# A minibinder against Nodulation protein L, mutant by mutant

The starting design is a helical, 77-residue minibinder directed at Nodulation protein L.

Target sequence: MEKTQKQKMLAGELYDAGDAEIQADLVSACAWMVKYNASLGAAVQDRLSLLRERLARVGDGAVVRPPFHCDYGFNISLGSGVFLNYKCVILDVVGVSIGDKTQIGPGVQILTADHPRDSASREAGLEFGRPVRIGRNVWIGGGALILPGVTIGDDAVIGAGSVVTRDVGAGQTVVGNPAKPRPARPQASRGGQSRN

Starting binder: SWKEKLDEIEDNINDDPETRKELKEQLREGMKEAADEIDKDELAHLAADLDAADDDDALFAVLTYFRYLMRQAEKKQ

A model of the two together, with the target as the first chain:
Amino acid sequence: MEKTQKQKMLAGELYDAGDAEIQADLVSACAWMVKYNASLGAAVQDRLSLLRERLARVGDGAVVRPPFHCDYGFNISLGSGVFLNYKCVILDVVGVSIGDKTQIGPGVQILTADHPRDSASREAGLEFGRPVRIGRNVWIGGGALILPGVTIGDDAVIGAGSVVTRDVGAGQTVVGNPAKPRPARPQASRGGQSRN
Amino acid sequence: SWKEKLDEIEDNINDDPETRKELKEQLREGMKEAADEIDKDELAHLAADLDAADDDDALFAVLTYFRYLMRQAEKKQ
């Protein structure tokens, strides 16, 4: 049996973004985002329940500060103790995973959506996605851009405002646009502050 | 639970081919256990994609799709 456009999208294959099932999922995600982004003052457990209603996985103690924006939500996995600060965007046409205790600064954008390089396919409305995997105990500085298909290893540090175009090895520190390796700084205690 | 099993597989994805082979086997077993809960055509596509998966991105895509299907099945219970 031939794959539907949604099956193609979820598999990372070329798909027609104008497909009715896919468009309905986008509308559903928008409705969820309106609710979530009105919840800044809600009890912590109520916000956690809203996240679990929509996201693929939400570990205990995960915090996402509104406003938060995504394409679908159901392709996003957050480990335990993950922290996303204000104004994060995750375009999850395919999977995005964020490992335990990773801390992400405000205004970080994680992008899986990509477009074919040939103009005929773009004019036909074809798109595809490349997943993003972020390990545990990663620190991503505010305003960073994580491009499609990037894997960031455990314990890595991404400098604020960086554009991460390639994989980042475990324990590496990268900065800049495009992000380039720098020697890791000696680790210092940052205090395990719980943030709502 | 299936959530805990898939969470563990997801947490263990890395760039090691032997680990990938082991995780693929775990996903195959999960699919067999879920055969009565999700659509047969969906499982057939997922199994074909798993067999063809030769890197961590492809494996993660299969895992993410399987998790999506299991969540949809859970909502109908």
């Amino acid at each position: 049996m031939e794959k539907t456009q949604k099956q193609k999208m979820l598999a990372g294959e070329l798909y027609d973004a104008g497909d009715a099932e896919i468009q309905a999922d986008l509308v559903s995600a928008c409705a969820w985002m309106v609710k979530y982004n009105a919840s800044l003052g809600a009890a912590v457990q109520d916000r956690l329940s809203l996240l679990r209603e929509r996201l693929a996985r939400v570990g205990d103690g995960a915090v996402v500060r509104p406003p938060f924006h995504c394409d679908y939500g159901f392709n996003i996995s957050l480990g335990s103790g993950v922290f996303l600060n204000y104004k994060c965007v995750i375009l999850d046409v395919v999977g995005v995973s964020i490992g335990d205790k990773t801390q992400i600064g405000p205004g970080v954008q994680i992008l899986t959506a990509d477009h074919p390089r040939d103009s005929a396919s773009r004019e036909a409305g074809l798109e595809f996605g490349r997943p993003v995997r972020i390990g545990r105990n990663v620190w991503i500085g505010g305003g960073a851009l994580i491009l499609p298909g990037v894997t960031i290893g455990d314990d890595a540090v991404i400098g604020a405002g960086s554009v991460v175009t390639r994989d980042v090895g475990a324990g590496q520190t990268v900065v800049g646009n495009p992000a380039k390796p720098r020697p890791a700084r000696p680790q210092a205690s940052r205090g395990g502050q719980s943030r709502n | 639970s299936w959530k805990e099993k898939l969470d563990e597989i997801e947490d263990n994805i890395n760039d090691d081919p032997e680990t990938r082979k082991e995780l693929k086997e775990q996903l195959r077993e999960g699919m067999k256990e879920a055969a009565d809960e999700i659509d047969k055509d969906e499982l057939a596509h997922l199994a074909a994609d798993l067999d063809a998966a030769d890197d961590d991105d492809a494996l993660f895509a299969v895992l993410t799709y399987f998790r999506y299907l299991m969540r949809q099945a859970e909502k109908k219970q």

Every structure and binding effect here is a computational prediction, with no experimental measurement behind it.

The binder's fourth helix supplies much of the interface. Its Phe60 lies against target residues Gly95 to Ser97, Pro131 and Arg133, its Tyr68 meets target Lys6 and Phe74, and its Arg67 and Arg71 rest on target Ala56. From helix 1, Asp7, Glu10 and Asp11 form salt bridges with target Arg57, while helix 3 meets the target's N-terminal end.

Each mutant is made from, and compared with, the template, meaning the best design so far.

## 1. R67Q

Benchmarked against the starting design, the R67Q mutant ranks far lower for predicted binding. Binder Arg67, in helix 4, lies along target Ala56 and Arg57. Glutamine removes the pairing of positive charges, yet the mutant cannot be placed reliably on the target. Arginine's packing may be worth more than the repulsion costs, and Arg67 stays.

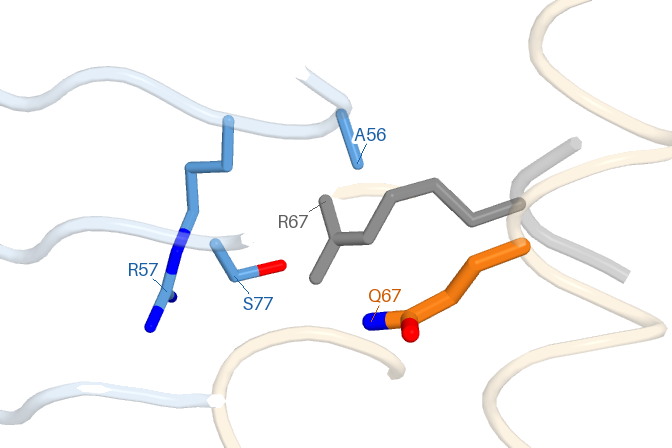
R67Q beside target Ala56, Arg57 and Ser77, with the old side chain gray, the new one orange and target residues blue. Throughout, dashed lines are the polar contacts of just the one model drawn; the description keeps to bonds found in a majority of the models.

## 2. A61I

The A61I mutant's predicted affinity for the target decreases sharply. Binder Ala61, in helix 4, only grazes target Leu10. Isoleucine offers more hydrophobic surface, but no dependable pose emerges, so contacts cannot explain the loss. The template is unchanged.

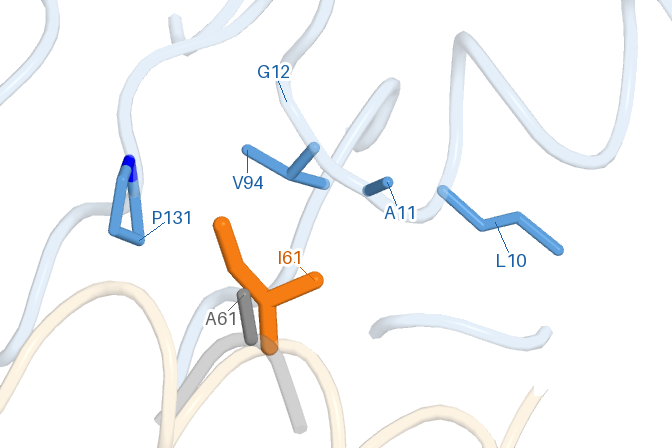
A61I with target Leu10, Ala11, Gly12, Val94 and Pro131.

## 3. D56Y/R71L

With D56Y/R71L, the binder is predicted to hold the target much less firmly. In helix 4, Asp56 scarcely reaches target Arg133, whereas Arg71 hydrogen-bonds to the backbone of target Glu53 and Leu55. A leucine side chain cannot make those bonds, but the new pose is uncertain and either mutation could be responsible. Both are dropped.

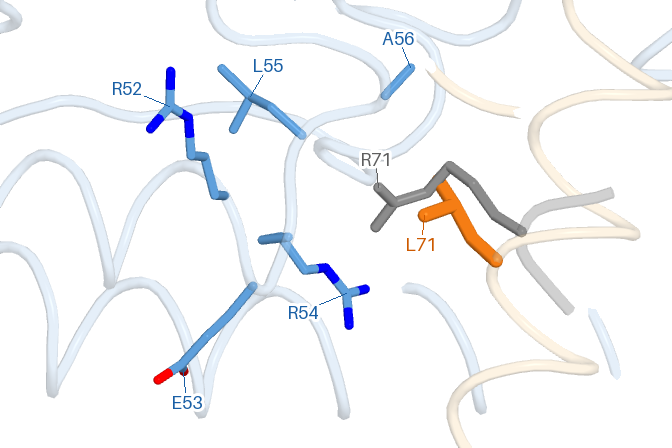
R71L beside the target stretch from Arg52 to Ala56.

## 4. D57N

The binder bearing D57N far outperforms the template in predicted binding. Asp57, in binder helix 4, rests on target Pro131 and forms a salt bridge with target Arg133. Asn57 keeps the packing and hydrogen-bonds to both Arg133 and the backbone of target Gly149. Unlike a carboxylate, an amide can donate as well as accept hydrogen bonds, which may suit this spot. This mutant becomes the template.

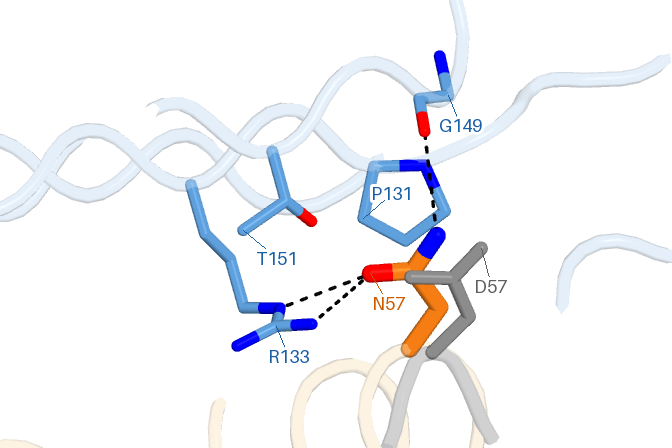
D57N with target Pro131, Arg133, Gly149 and Thr151.

## 5. D7H/D41R

If the binder undergoes D7H/D41R, its complex with the target is expected to form far less readily. In helix 1, His7 replaces the salt bridge to target Arg57 with a hydrogen bond. In helix 3, Arg41 touches target Met1 as the aspartate does. Binder Arg67 also trades its packing against Arg57 for a hydrogen bond to target Ser77. Removing acids opposite a basic surface plausibly hurts, though neither mutation is tested alone. Neither is kept.

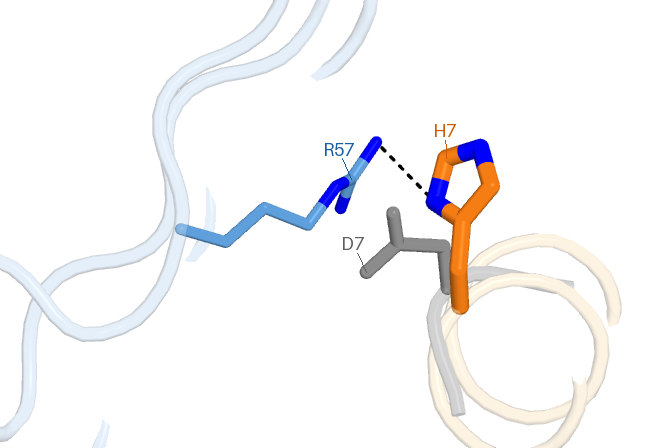
D7H next to target Arg57.

## 6. I13L/A61I

Compared with the template, the I13L/A61I mutant ranks higher for predicted binding. Binder loop residue 13 only brushes target Arg133 before and after. Where Ala61 makes glancing contact, Ile61 settles against target Ala11 and Pro131, and binder Tyr65 now reaches Ala11 too.

Better hydrophobic packing is a reasonable explanation, but A61I alone fares badly in the starting design. Its effect may depend on Asn57, Leu13 or both. The two mutations join the template.

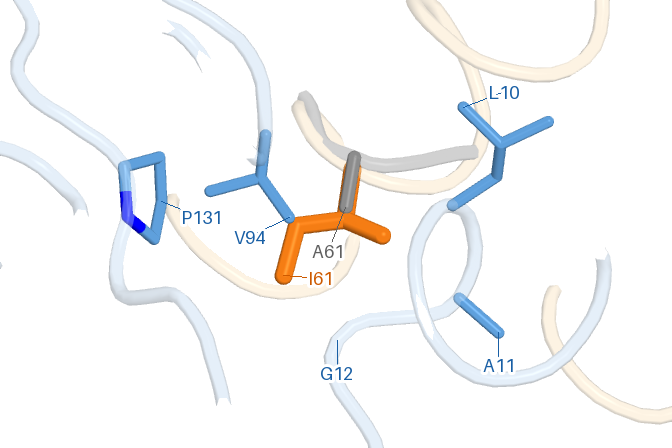
A61I among target Leu10, Ala11, Gly12, Val94 and Pro131.

## 7. H45E/I61L

The H45E/I61L mutant's computed affinity is roughly maintained. In binder helix 3, Glu45 gives up histidine's hydrogen bond to the target Met1 backbone and gains a salt bridge to target Lys3. Binder Leu61 retains target Ala11 and Pro131 and adds Gly12 and Val94. The broader contact brings no net gain, so the template stands.

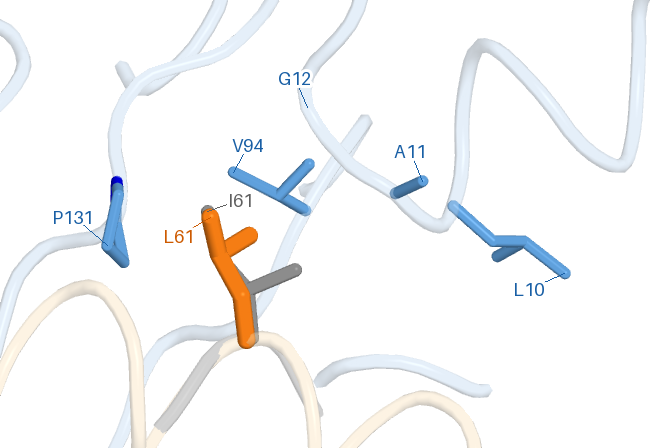
I61L with target Leu10, Ala11, Gly12, Val94 and Pro131.

## 8. D11S/L13T

With D11S/L13T, the modelled binder holds the target far less firmly. Binder Ser11 makes only faint contacts in place of the salt bridge to target Arg57, while Thr13 now lies against target Arg133, Ile134 and Thr151. Helix 4 loses contacts too, including the hydrogen bond from Asn57 to target Arg133, which suggests that the whole binder sits differently. The pair is discarded.

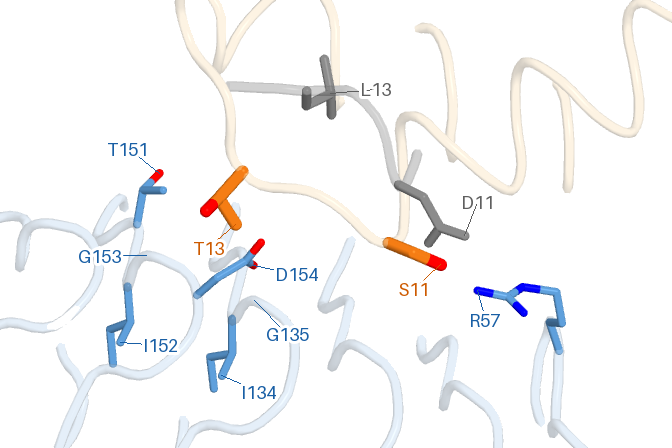
D11S and L13T near target Arg57, Ile134, Thr151 and Asp154, with the old binder superimposed on the new pose.

## 9. I61F/Y68A

The binder bearing I61F/Y68A falls far below the template in predicted binding. Binder Phe61 adds contact with target Gly12 and Val94. Ala68, however, loses tyrosine's hydrogen bond to target Lys6 and its packing against Lys6, Leu10 and Phe74. Binder Asn57, Phe60 and Arg71 also lose contacts. A gap at 68, crowding at 61 or both could account for this, and neither mutation is retained.

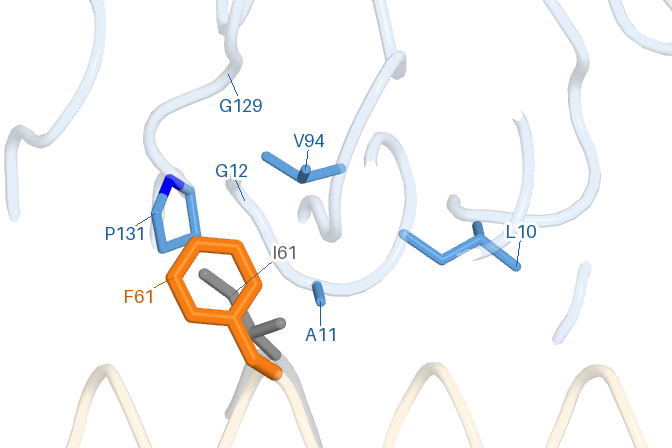
I61F amid target Leu10, Ala11, Gly12, Val94, Gly129 and Pro131.

## 10. N57D/I61L

If the binder undergoes N57D/I61L, the complex is predicted to form less readily. Binder Asp57 restores the salt bridge to target Arg133 but lacks the bond to Gly149, and Leu61 exchanges target Ala11 for Val94. Since mutant 4 isolates a preference for asparagine, the reversion is the likelier cause. The template keeps Asn57 and Ile61.

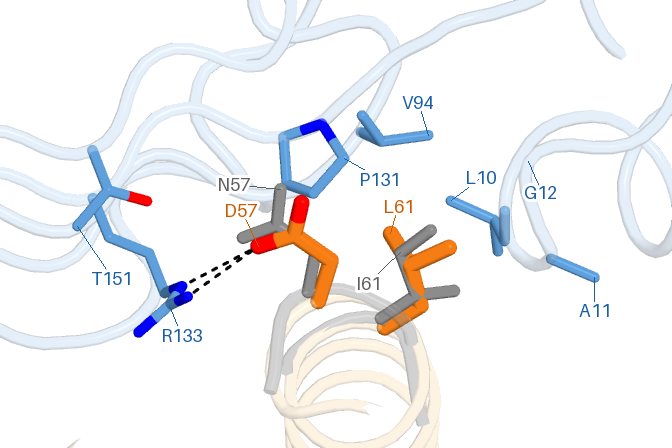
N57D and I61L with target Ala11, Val94, Pro131 and Arg133.

## 11. Y68E

Set against the template, the Y68E mutant ranks lower for computed binding. Binder Glu68 still touches target Lys6, Leu10 and Phe74, and makes a salt bridge to the lysine. Elsewhere, binder Thr64 leaves target Asn75, and Arg71 loses its bonds to the backbone of target Glu53 and Leu55. An aromatic ring probably suits this partly hydrophobic patch better than a carboxylate. Tyr68 stays.

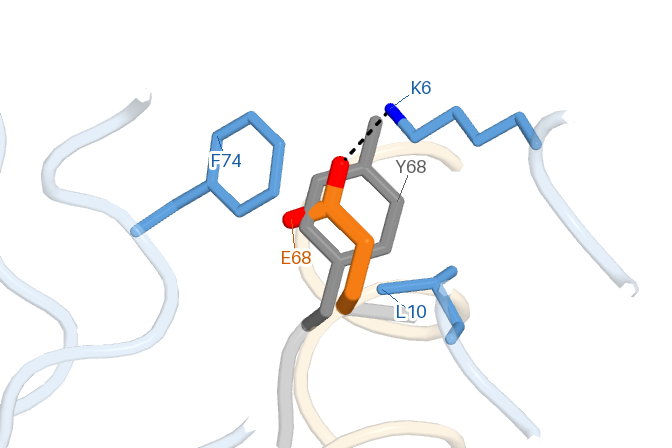
Y68E beside target Lys6, Leu10 and Phe74.

## 12. E10Y/E42W

The E10Y/E42W mutant's predicted affinity drops steeply. Binder Glu10 forms a salt bridge with target Arg57, hydrogen-bonds to Ser77 and touches Ser97, whereas Tyr10 finds no lasting partner. In helix 3, Trp42 spreads over target Lys6, Gln7 and Leu10 but forfeits glutamate's hydrogen bond to Gln7. The added bulk apparently cannot replace the polar interactions, and both glutamates remain.

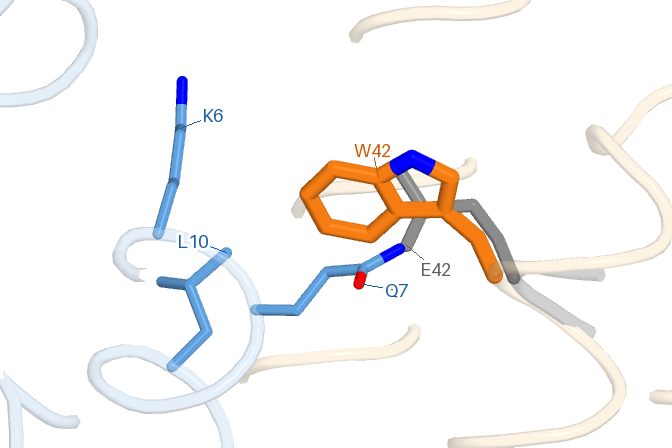
E42W with target Lys6, Gln7 and Leu10.

## 13. D15V

With D15V, the binder is expected to hold the target much less firmly. In the template, loop residue Asp15 forms a salt bridge with target Arg133, while valine makes no consistent contact. The charge pair seems important, although a branched hydrophobic residue could also disturb the loop. Asp15 is kept.

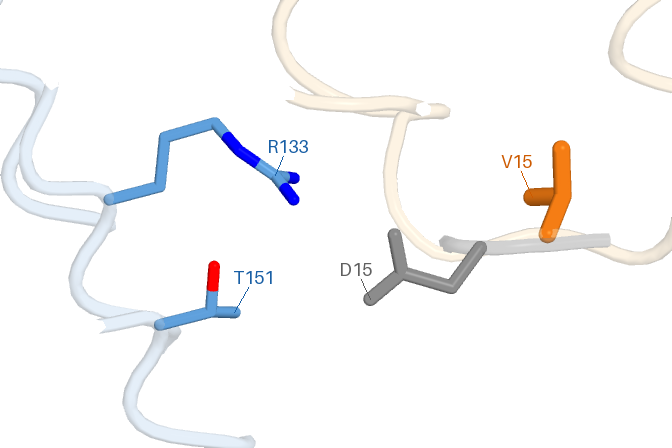
D15V near target Arg133 and Thr151.

## 14. H45E/R71Y

The binder bearing H45E/R71Y performs much like the template in predicted binding. Binder Glu45 touches target Lys3, this time without a salt bridge, and loses the bond to Met1. Tyr71 stays against target Ala56 and hydrogen-bonds to its backbone instead of those of Glu53 and Leu55. One backbone partner may substitute for others here. The template does not change.

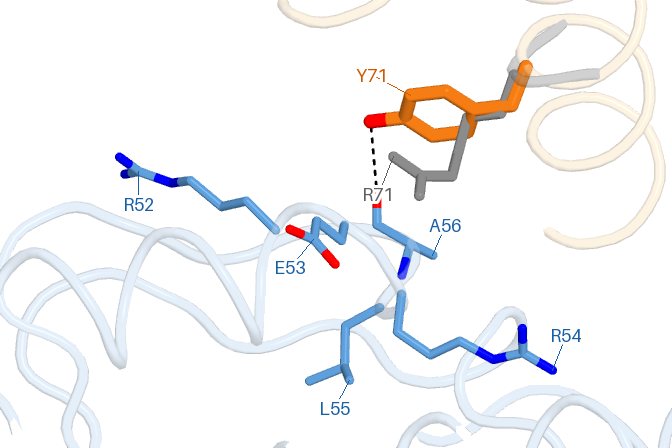
R71Y along target residues Arg52 to Ala56.

## 15. Y65M

If the binder undergoes Y65M, the complex is predicted to form about as readily. In helix 4, Met65 preserves tyrosine's packing against target Leu10 and Ala11 but lets go of Gln7. A flexible nonpolar chain thus appears sufficient here. With nothing gained, the template keeps Tyr65.

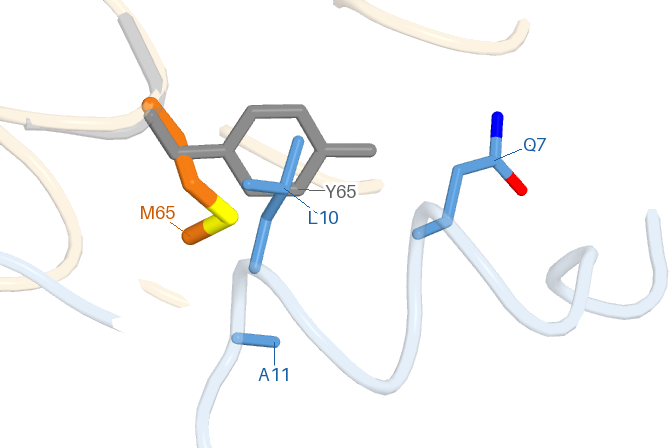
Y65M beside target Gln7, Leu10 and Ala11.

## 16. H45L/Y65R

Benchmarked against the template, the H45L/Y65R mutant ranks higher for predicted binding. Binder Leu45 lies against target Met1 and Lys3, replacing histidine's hydrogen bond with nonpolar contact. Arg65 maintains packing against target Leu10 and Ala11, presumably through its aliphatic stem, although its charge approaches target Lys3.

Binder Arg71 gains a bond to the target Arg52 backbone, while Asn57 loses its bond to target Gly149, which therefore seems dispensable. Neither mutation can be credited alone, and both are carried forward.

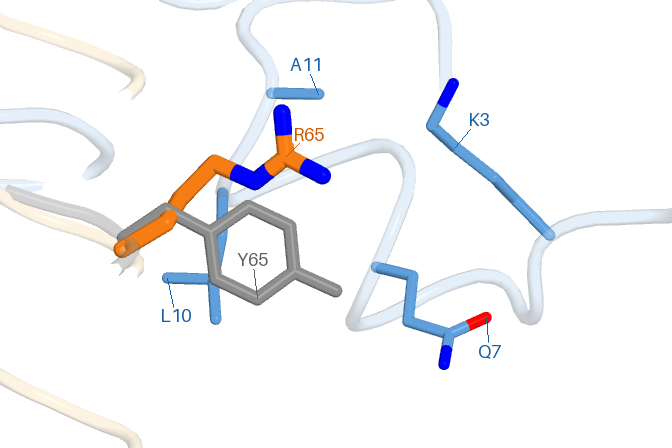
Y65R with target Lys3, Gln7, Leu10 and Ala11.

## The final design

The best design carries I13L/H45L/D57N/A61I/Y65R. It ranks far above the start for predicted binding, and its interface is modelled with confidence.

Final binder: SWKEKLDEIEDNLNDDPETRKELKEQLREGMKEAADEIDKDELALLAADLDAADDDNALFIVLTRFRYLMRQAEKKQ

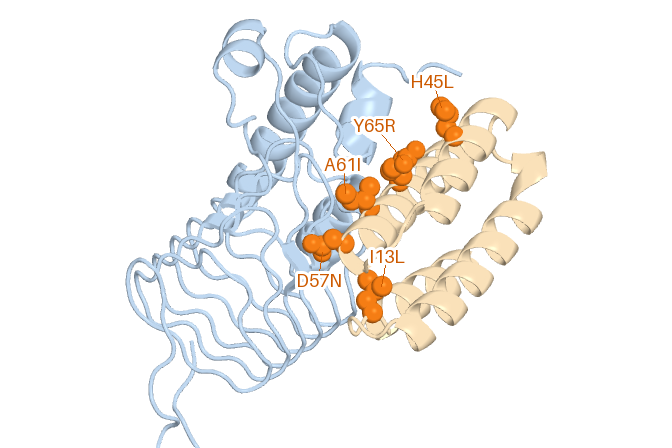
The final complex, with the target pale blue, the binder pale orange and side chains that differ from the start as orange spheres.

## What this target wants

The predictions favor acidic binder residues at 7, 10 and 11 around target Arg57, and at 15 opposite target Arg133. Every mutant that removes one fares far worse, though only Asp15 is tested alone. A salt bridge is not always preferred, however: neutral asparagine beats aspartate at binder position 57, and tyrosine beats glutamate at 68.

Along binder helix 4, the favored design combines Asn57, Arg67 and Tyr68 with Phe60, which packs broadly but is never mutated. Position 61 accommodates isoleucine or leucine in designs with Leu13 and Asn57. Position 65 accepts varied side chains long enough to cover target Leu10 and Ala11, and does best as arginine paired with Leu45 in helix 3. At 71, the tolerated residues, arginine and tyrosine, both hydrogen-bond to the target backbone.

The predictions argue against stripping acids from helix 1 and the following loop, replacing Arg67 with glutamine to relieve a like charge, or giving up the ring of Tyr68.